# Fitting a minibinder to a CDC48 N-terminal subdomain

A surface that mixes greasy side chains with charged ones poses a chemical problem: a binder must cover the first kind without cutting the second off from water or a polar partner. The target here was such a surface, on a CDC48 N-terminal subdomain domain-containing protein from Thermofilum sp. Nothing below was measured, as every structure and outcome was computed.

Target sequence: MTKPNYLYIDGSKDVPSSIIKLGESIMQKTGIKEGDAVKISINNKQTILWVRKSEDQNDAKANSNLLNLLLKEEKGIAKITKTTLKESKYVELKALGDSFVESILDTKRSLIFTPVVENGYIIIFTNKSNQPISFKVQKAHPSPSFITTTTKIFFS

Starting binder, 85 residues: MSRELTDAQRLNFKTALESALVPLNYRGRLPDDVVERAPEDALRIRVSDNAPEVRRAVRLVAAAMDLDFDGFDERDLSFRVRRRR

Computed backbone of the complex, before any changes:
Amino acid sequence: MTKPNYLYIDGSKDVPSSIIKLGESIMQKTGIKEGDAVKISINNKQTILWVRKSEDQNDAKANSNLLNLLLKEEKGIAKITKTTLKESKYVELKALGDSFVESILDTKRSLIFTPVVENGYIIIFTNKSNQPISFKVQKAHPSPSFITTTTKIFFS
Amino acid sequence: MSRELTDAQRLNFKTALESALVPLNYRGRLPDDVVERAPEDALRIRVSDNAPEVRRAVRLVAAAMDLDFDGFDERDLSFRVRRRR
Repeated sequence: MTKPNYLYIDGSKDVPSSIIKLGESIMQKTGIKEGDAVKISINNKQTILWVRKSEDQNDAKANSNLLNLLLKEEKGIAKITKTTLKESKYVELKALGDSFVESILDTKRSLIFTPVVENGYIIIFTNKSNQPISFKVQKAHPSPSFITTTTKIFFS
Repeated sequence: MSRELTDAQRLNFKTALESALVPLNYRGRLPDDVVERAPEDALRIRVSDNAPEVRRAVRLVAAAMDLDFDGFDERDLSFRVRRRR
């Protein structure tokens, strides 16, 4: 029941950064359903995404900026593991590369409902720029979880 | 006149909305252009019907993003949110 799946994932700028879109054929083959969460693992990097259905039956699509962060490419093969998420009590995030937190308040607002896994990666867009902010999830309690309005968020 | 919200704000709203719909158990389809910028510092959220799960998600995301929820417009089947004055 917990055997991992390997999927070829295409990047798209139109897929939200916390979503993976899967076609019906992919969902039937893997046992992953719309509404699930999945952990995406590539080498030693990981993220966690909500599953939404794609119109194309054979698609596996995720945000292209996210894939570039994980793979240094905008498409590739990843290990996919189904999981369940509880609400985050607290998370600690570290901005990566040349991205930076210009407004703590705007950044916290952009993180709402984002799934997180400890030592994983996430990307958000801010209100001040069309450029994403990449974060490493330094801590998440529980892990994995998703951010809500009650989550305590710390930036390191 | 009035400034439009930025494309980054539109994308953030779309991301939060689609993410919120998962724990709210909404199974309906949303178009790729579900969230559009609109005049007077507003966003338009295009839907196929006034589904309670989508309405709740829009209200939650609007509150989180410090936007006013303006309701549902039956003429074009959209929810509206707007920057507070």

The starting design had no reliably modelled position on the target and served as the first incumbent, meaning the best design so far. Each trial mutated the incumbent and was compared with it.

## The two helices and the loop between them

Trial 1 changed L to I at position 21 in helix 1, D to R at position 32 in the following loop, and M to I at position 65 in helix 2. Predicted affinity was lower. Neither design docked convincingly, so no contacts could explain the difference.

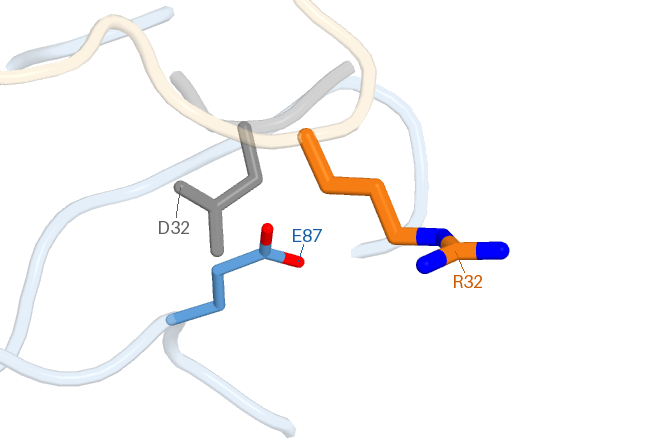
Binder D to R at position 32 near target E87, with the old side chain gray, the new one orange and target residues blue. Throughout, dashed lines are the polar contacts of just the one model drawn; the description keeps to bonds found in a majority of the models.

Trial 2, L to A at position 21, was predicted to bind more weakly. Alanine offers less nonpolar surface, but with the binder's placement still uncertain, the cause was unknown.

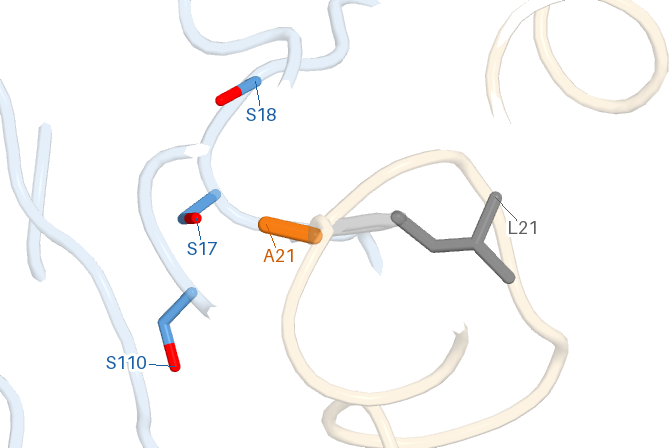
Binder L to A at position 21, with target S17, S18 and S110.

Trial 3 combined N to V at position 12 and A to I at position 20, in helix 1, with L to H at position 60 in helix 2. Predicted binding was reduced. Again there was no dependable complex to interpret, and the starting design remained the incumbent.

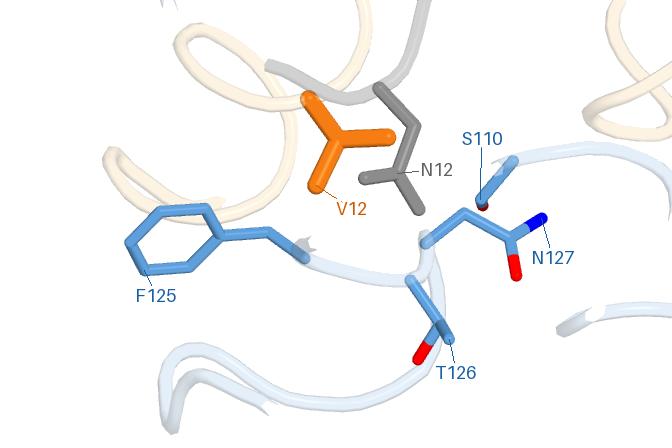
Binder N to V at position 12, with target S110, F125, T126 and N127.

Trial 4 introduced P to I at position 23 in helix 1, with L to I at position 60 and A to V at position 64 in helix 2. Predicted affinity was far higher, and all three mutations were carried forward. A well-defined complex appeared, in which binder I23 lay against the target's W50, F113 and F146, and binder I60 also met F113. Binder V64 touched target R109 and I112, its backbone hydrogen-bonding to R109. Branched hydrocarbons suit aromatic surfaces, and removing proline may have steadied the helix, but no mutation could be credited alone.

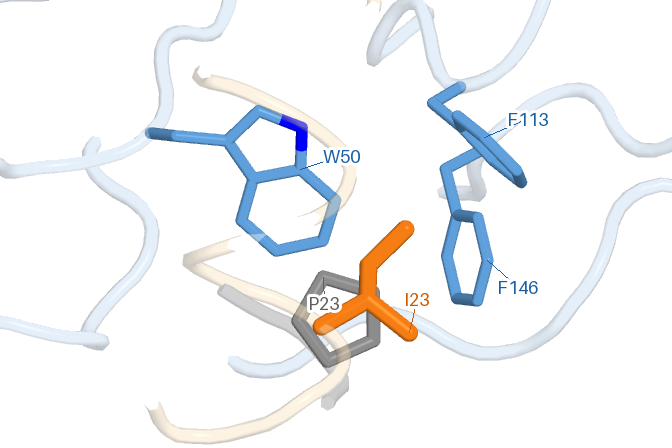
Binder P to I at position 23, with target W50, F113 and F146.

## Helix 1 beside the target's R52

Trial 5, E to D at position 18, was predicted to bind far more weakly. Binder E18 had rested on target P16 and I19 and formed salt bridges with K21 and R52. With aspartate, the binder no longer had a trustworthy placement. The charge was the same, so the lost methylene probably mattered, supplying both reach and nonpolar contact.

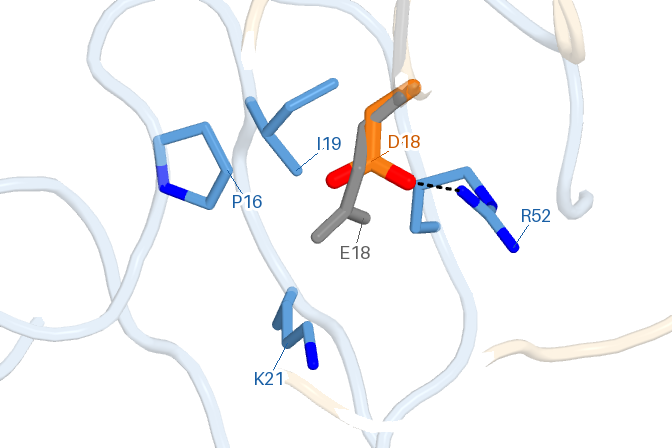
Binder E to D at position 18, with target P16, I19, K21 and R52.

Trial 6 made one mutation, V to L at position 22, and predicted binding was essentially unchanged. Binder V22 had touched target G35, W50 and R52, and leucine added I19, E34 and V51. There was evidently room for a larger side chain, but more contact brought no clear benefit, and valine stayed.

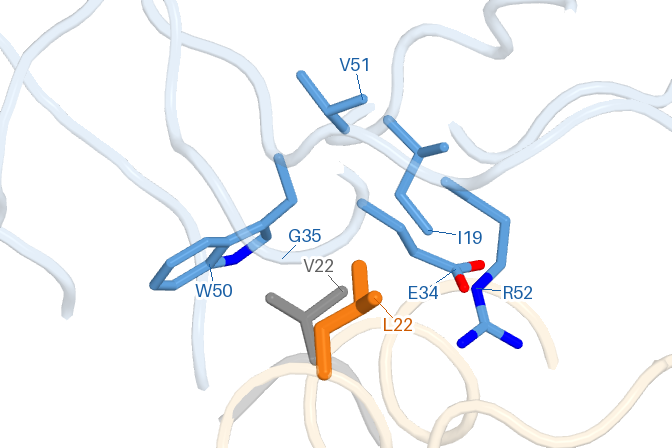
Binder V to L at position 22, with target I19, E34, G35, W50, V51 and R52.

Trial 7 changed E to I at position 18, L to P at loop position 30, and V to I at position 64. Predicted affinity was much lower. Binder I18 touched target I19 and R52 but could form neither salt bridge. Binder P30 sat closer against R52, and binder I64 extended to target F113 and T149, while binder R27 lost its hold on target E34. Losing the glutamate was a plausible cause, consistent with trial 5, though it was not isolated here.

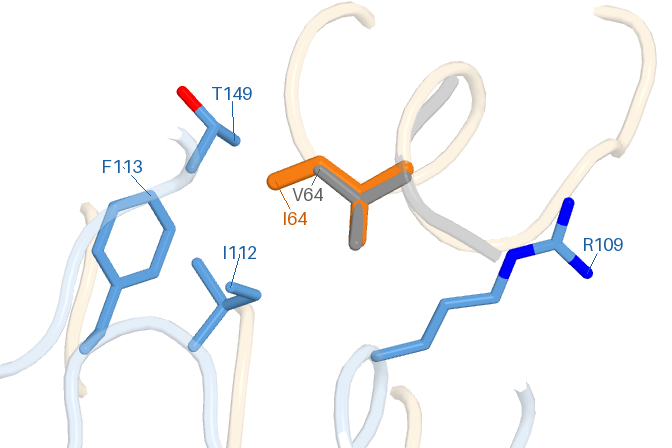
Binder V to I at position 64, with target R109, I112, F113 and T149.

## Along helix 1 and across to the target's R109

Trial 8, A to G at position 8 in helix 1, was expected to enhance affinity, and it became the incumbent. Binder A8 had leaned on target N130, whereas glycine only grazed F125 and T126. Nearby, binder T6 gained a hydrogen bond to target N130, binder Q9 one to the backbone of target N127, and binder R10 a salt bridge with target D14. A hydrogen bond from binder S19 to target S18 was lost. Removing the methyl group may have let this end of the helix settle against the target's loop.

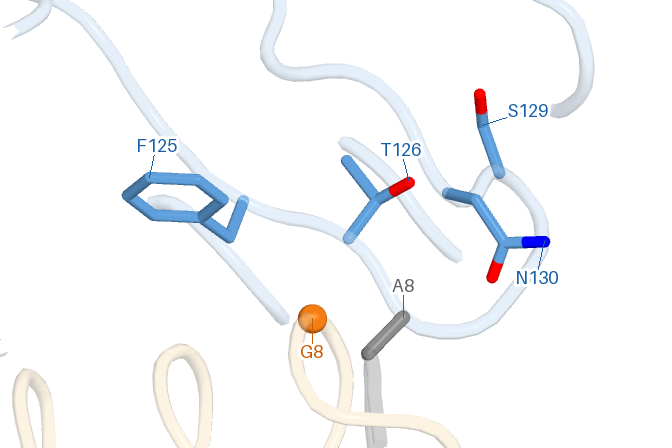
Binder A to G at position 8, with target F125, T126, S129 and N130.

Trial 9 made three mutations in helix 1: L to T at position 11, A to G at position 16, and V to E at position 22. Predicted binding was sharply reduced, and the docking became uncertain. Binder L11 had covered target D14 and F125, binder A16 had brushed I112 and F113, and binder V22 had lain against W50. Less nonpolar surface, a floppier helix or a partly buried charge could each have been responsible.

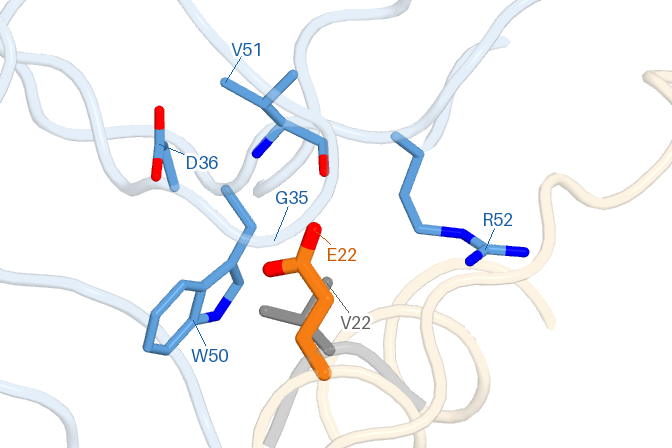
Binder V to E at position 22, with target G35, D36, W50, V51 and R52.

Trial 10 combined Q to N at position 9, A to F at position 16, and M to F at position 65. It was predicted to bind much more weakly. Binder Q9 had hydrogen-bonded to the backbone of target N127, and binder M65 had touched target R109, but the variant had no clear binding mode. One possibility was that a ring could not fit where binder A16 faced target I112 and F113.

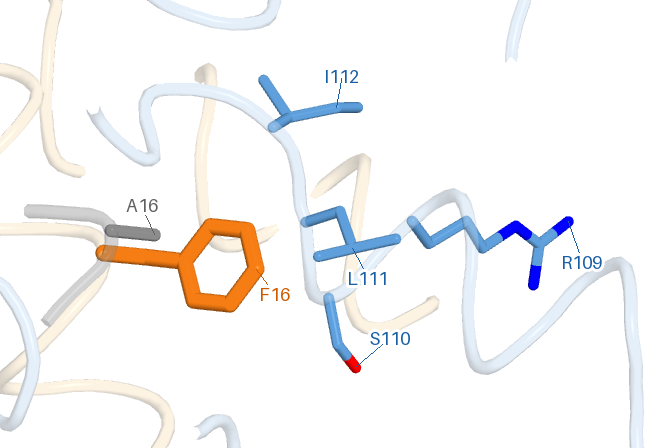
Binder A to F at position 16, with target R109, S110, L111 and I112.

Trial 11 combined Q to D at position 9, N to D at loop position 50, and M to F at position 65. It was predicted to bind more tightly, and all three were kept. Binder D9 gave up glutamine's hydrogen bond to target N127, position 50 stayed off the interface, and binder F65 lay on target R109, as methionine had. Binder T6 switched its hydrogen bond from target N130 to the N127 backbone, and binder R3 paired with target D106, while binder R10 lost its salt bridge. An aromatic ring can pack well against arginine, though the gain could not be assigned to one mutation. F65 alone was thus unlikely to explain trial 10.

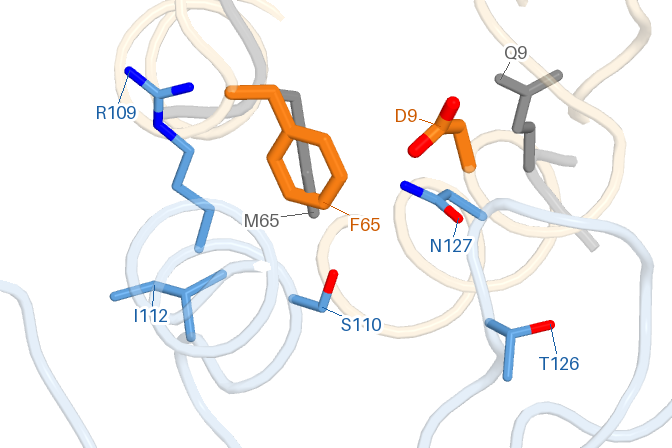
Binder M to F at position 65 and Q to D at position 9, with target R109, S110, I112, T126 and N127.

Trial 12 changed V to I at position 22, F to L at position 65, and D to S at loop position 66. Predicted affinity fell steeply. Binder positions 22 and 65 kept their partners, but binder S66 offered target R109 only a hydrogen bond where aspartate had made a salt bridge. Binder R3 and T6 also lost their bonds to target D106 and N127. Weaker pairing with R109 was a reasonable but unproven explanation.

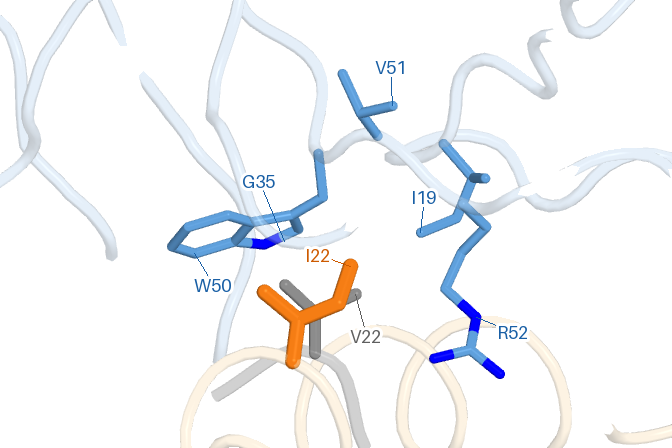
Binder V to I at position 22, with target I19, G35, W50, V51 and R52.

Trial 13 introduced T to I at position 15, A to E at position 20, and I to D at position 23. These helix 1 mutations were expected to reduce affinity greatly. Binder T15 had hydrogen-bonded to the backbone of target S17, which isoleucine's side chain cannot do. Binder A20 and I23 had both covered target F113, where carboxylates would probably be costly to bury. No credible complex remained to separate these effects.

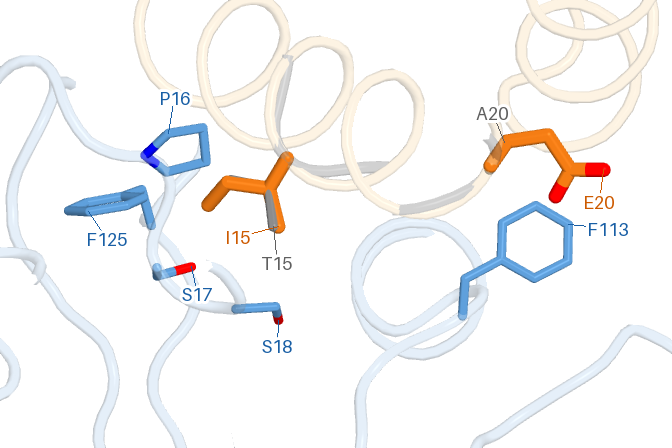
Binder T to I at position 15 and A to E at position 20, with target P16, S17, S18, F113 and F125.

## The connecting loop and other binder positions

Trial 14 changed K to E at position 14 in helix 1, D to N at loop position 33, and R to Q at position 59 in helix 2. Predicted binding was about the same, so the incumbent stood. Binder E14 lost lysine's hydrogen bond to the backbone of target D14 and most of its contact with P16. Binder N33 gained a hydrogen bond to target D14, and position 59 remained out of contact. The losses and gains may have cancelled.

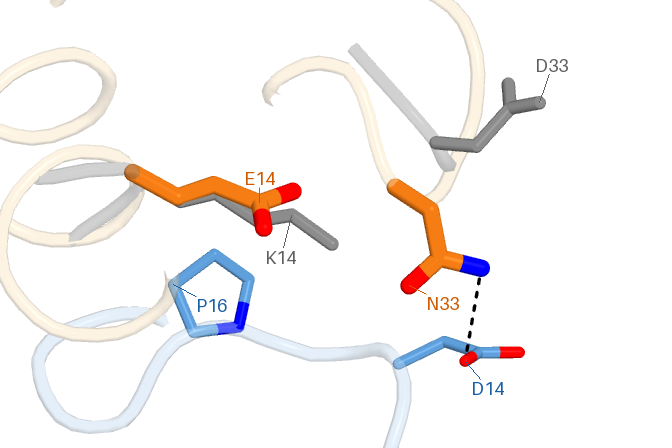
Binder K to E at position 14 and D to N at position 33, with target D14 and P16.

Trial 15 combined L to F at position 17 in helix 1 with V to A at position 54 and R to Q at position 59 in helix 2. Predicted affinity hardly moved, and none was kept. These positions made no lasting contact with the target before or after, which probably explained the tolerance.

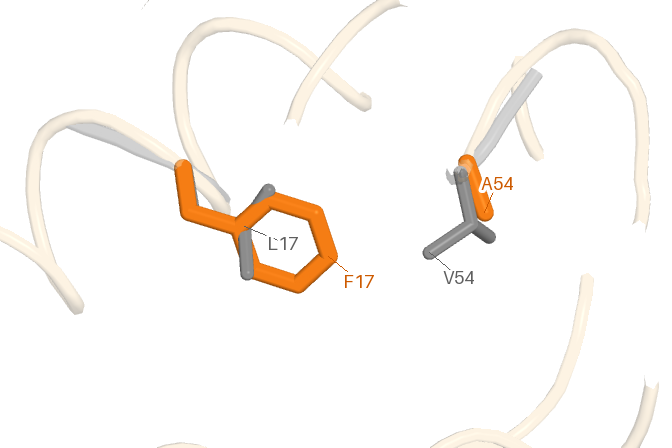
Binder L to F at position 17 and V to A at position 54, with no target residue close enough to draw.

Trial 16, R to P at loop position 29, left predicted binding effectively unchanged and was not adopted. Binder R29 had formed a salt bridge with target E55 but also sat near the positively charged K53. Proline only skimmed E55, so an attraction and a repulsion may have disappeared together.

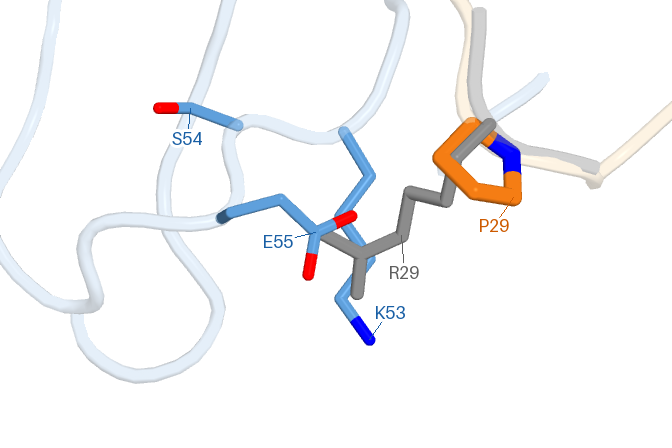
Binder R to P at position 29, with target K53, S54 and E55.

Trial 17 changed S to A at position 2 and D to N at position 33, both in loops, and D to N at position 73 in a strand. Predicted affinity was similar, and the incumbent was retained. None of these residues engaged the target steadily in either design.

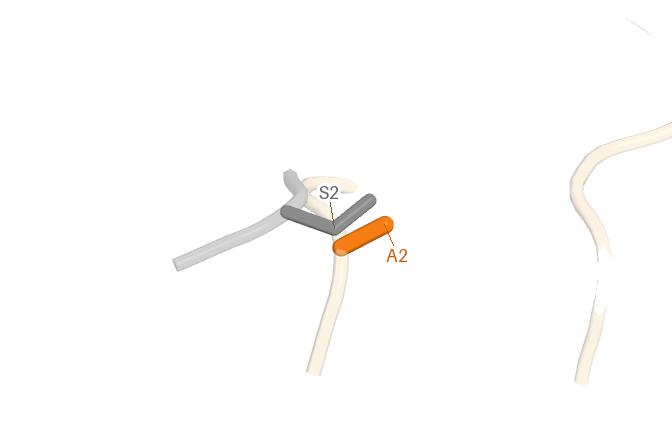
Binder S to A at position 2, with no target residue close enough to draw.

## What this target wants

The best design came from trial 11 and accumulated the mutations of trials 4, 8 and 11. It had a confidently modelled interface and was predicted to bind far more tightly than the start.

Best binder sequence: MSRELTDGDRLNFKTALESALVILNYRGRLPDDVVERAPEDALRIRVSDDAPEVRRAVRIVAAVFDLDFDGFDERDLSFRVRRRR

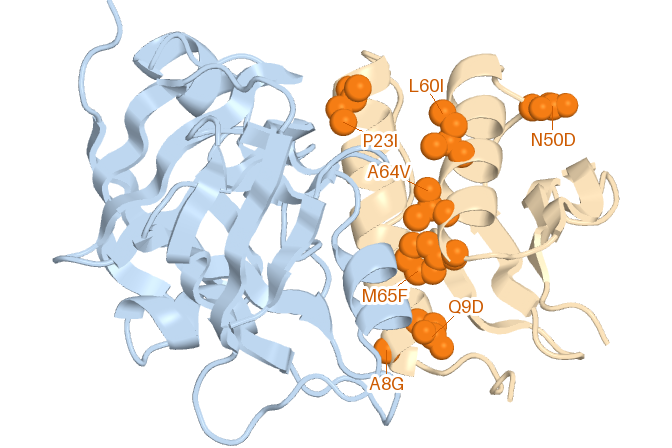
The whole complex, with the target pale blue, the binder pale orange and side chains that differ from the start as orange spheres.

The predictions favored nonpolar cover for the target's W50, F113 and F146, supplied by binder I23 with A20, I60 and V22, where leucine served equally well. Beside this patch, they favored a full-length glutamate at binder position 18, reaching target R52, and binder V64, F65 and D66 around target R109. Glycine was preferred to alanine at binder position 8, where the best design's backbone hydrogen-bonded to target S129. Binder R3, T6, L11, N12 and T15 completed the interface along that side.

The clearest change to avoid was shortening binder E18. With less certainty, because they came in combinations, the predictions also disfavored acids at binder positions 20, 22 and 23, a bulky ring at 16, and removal of the charge at 18 or 66.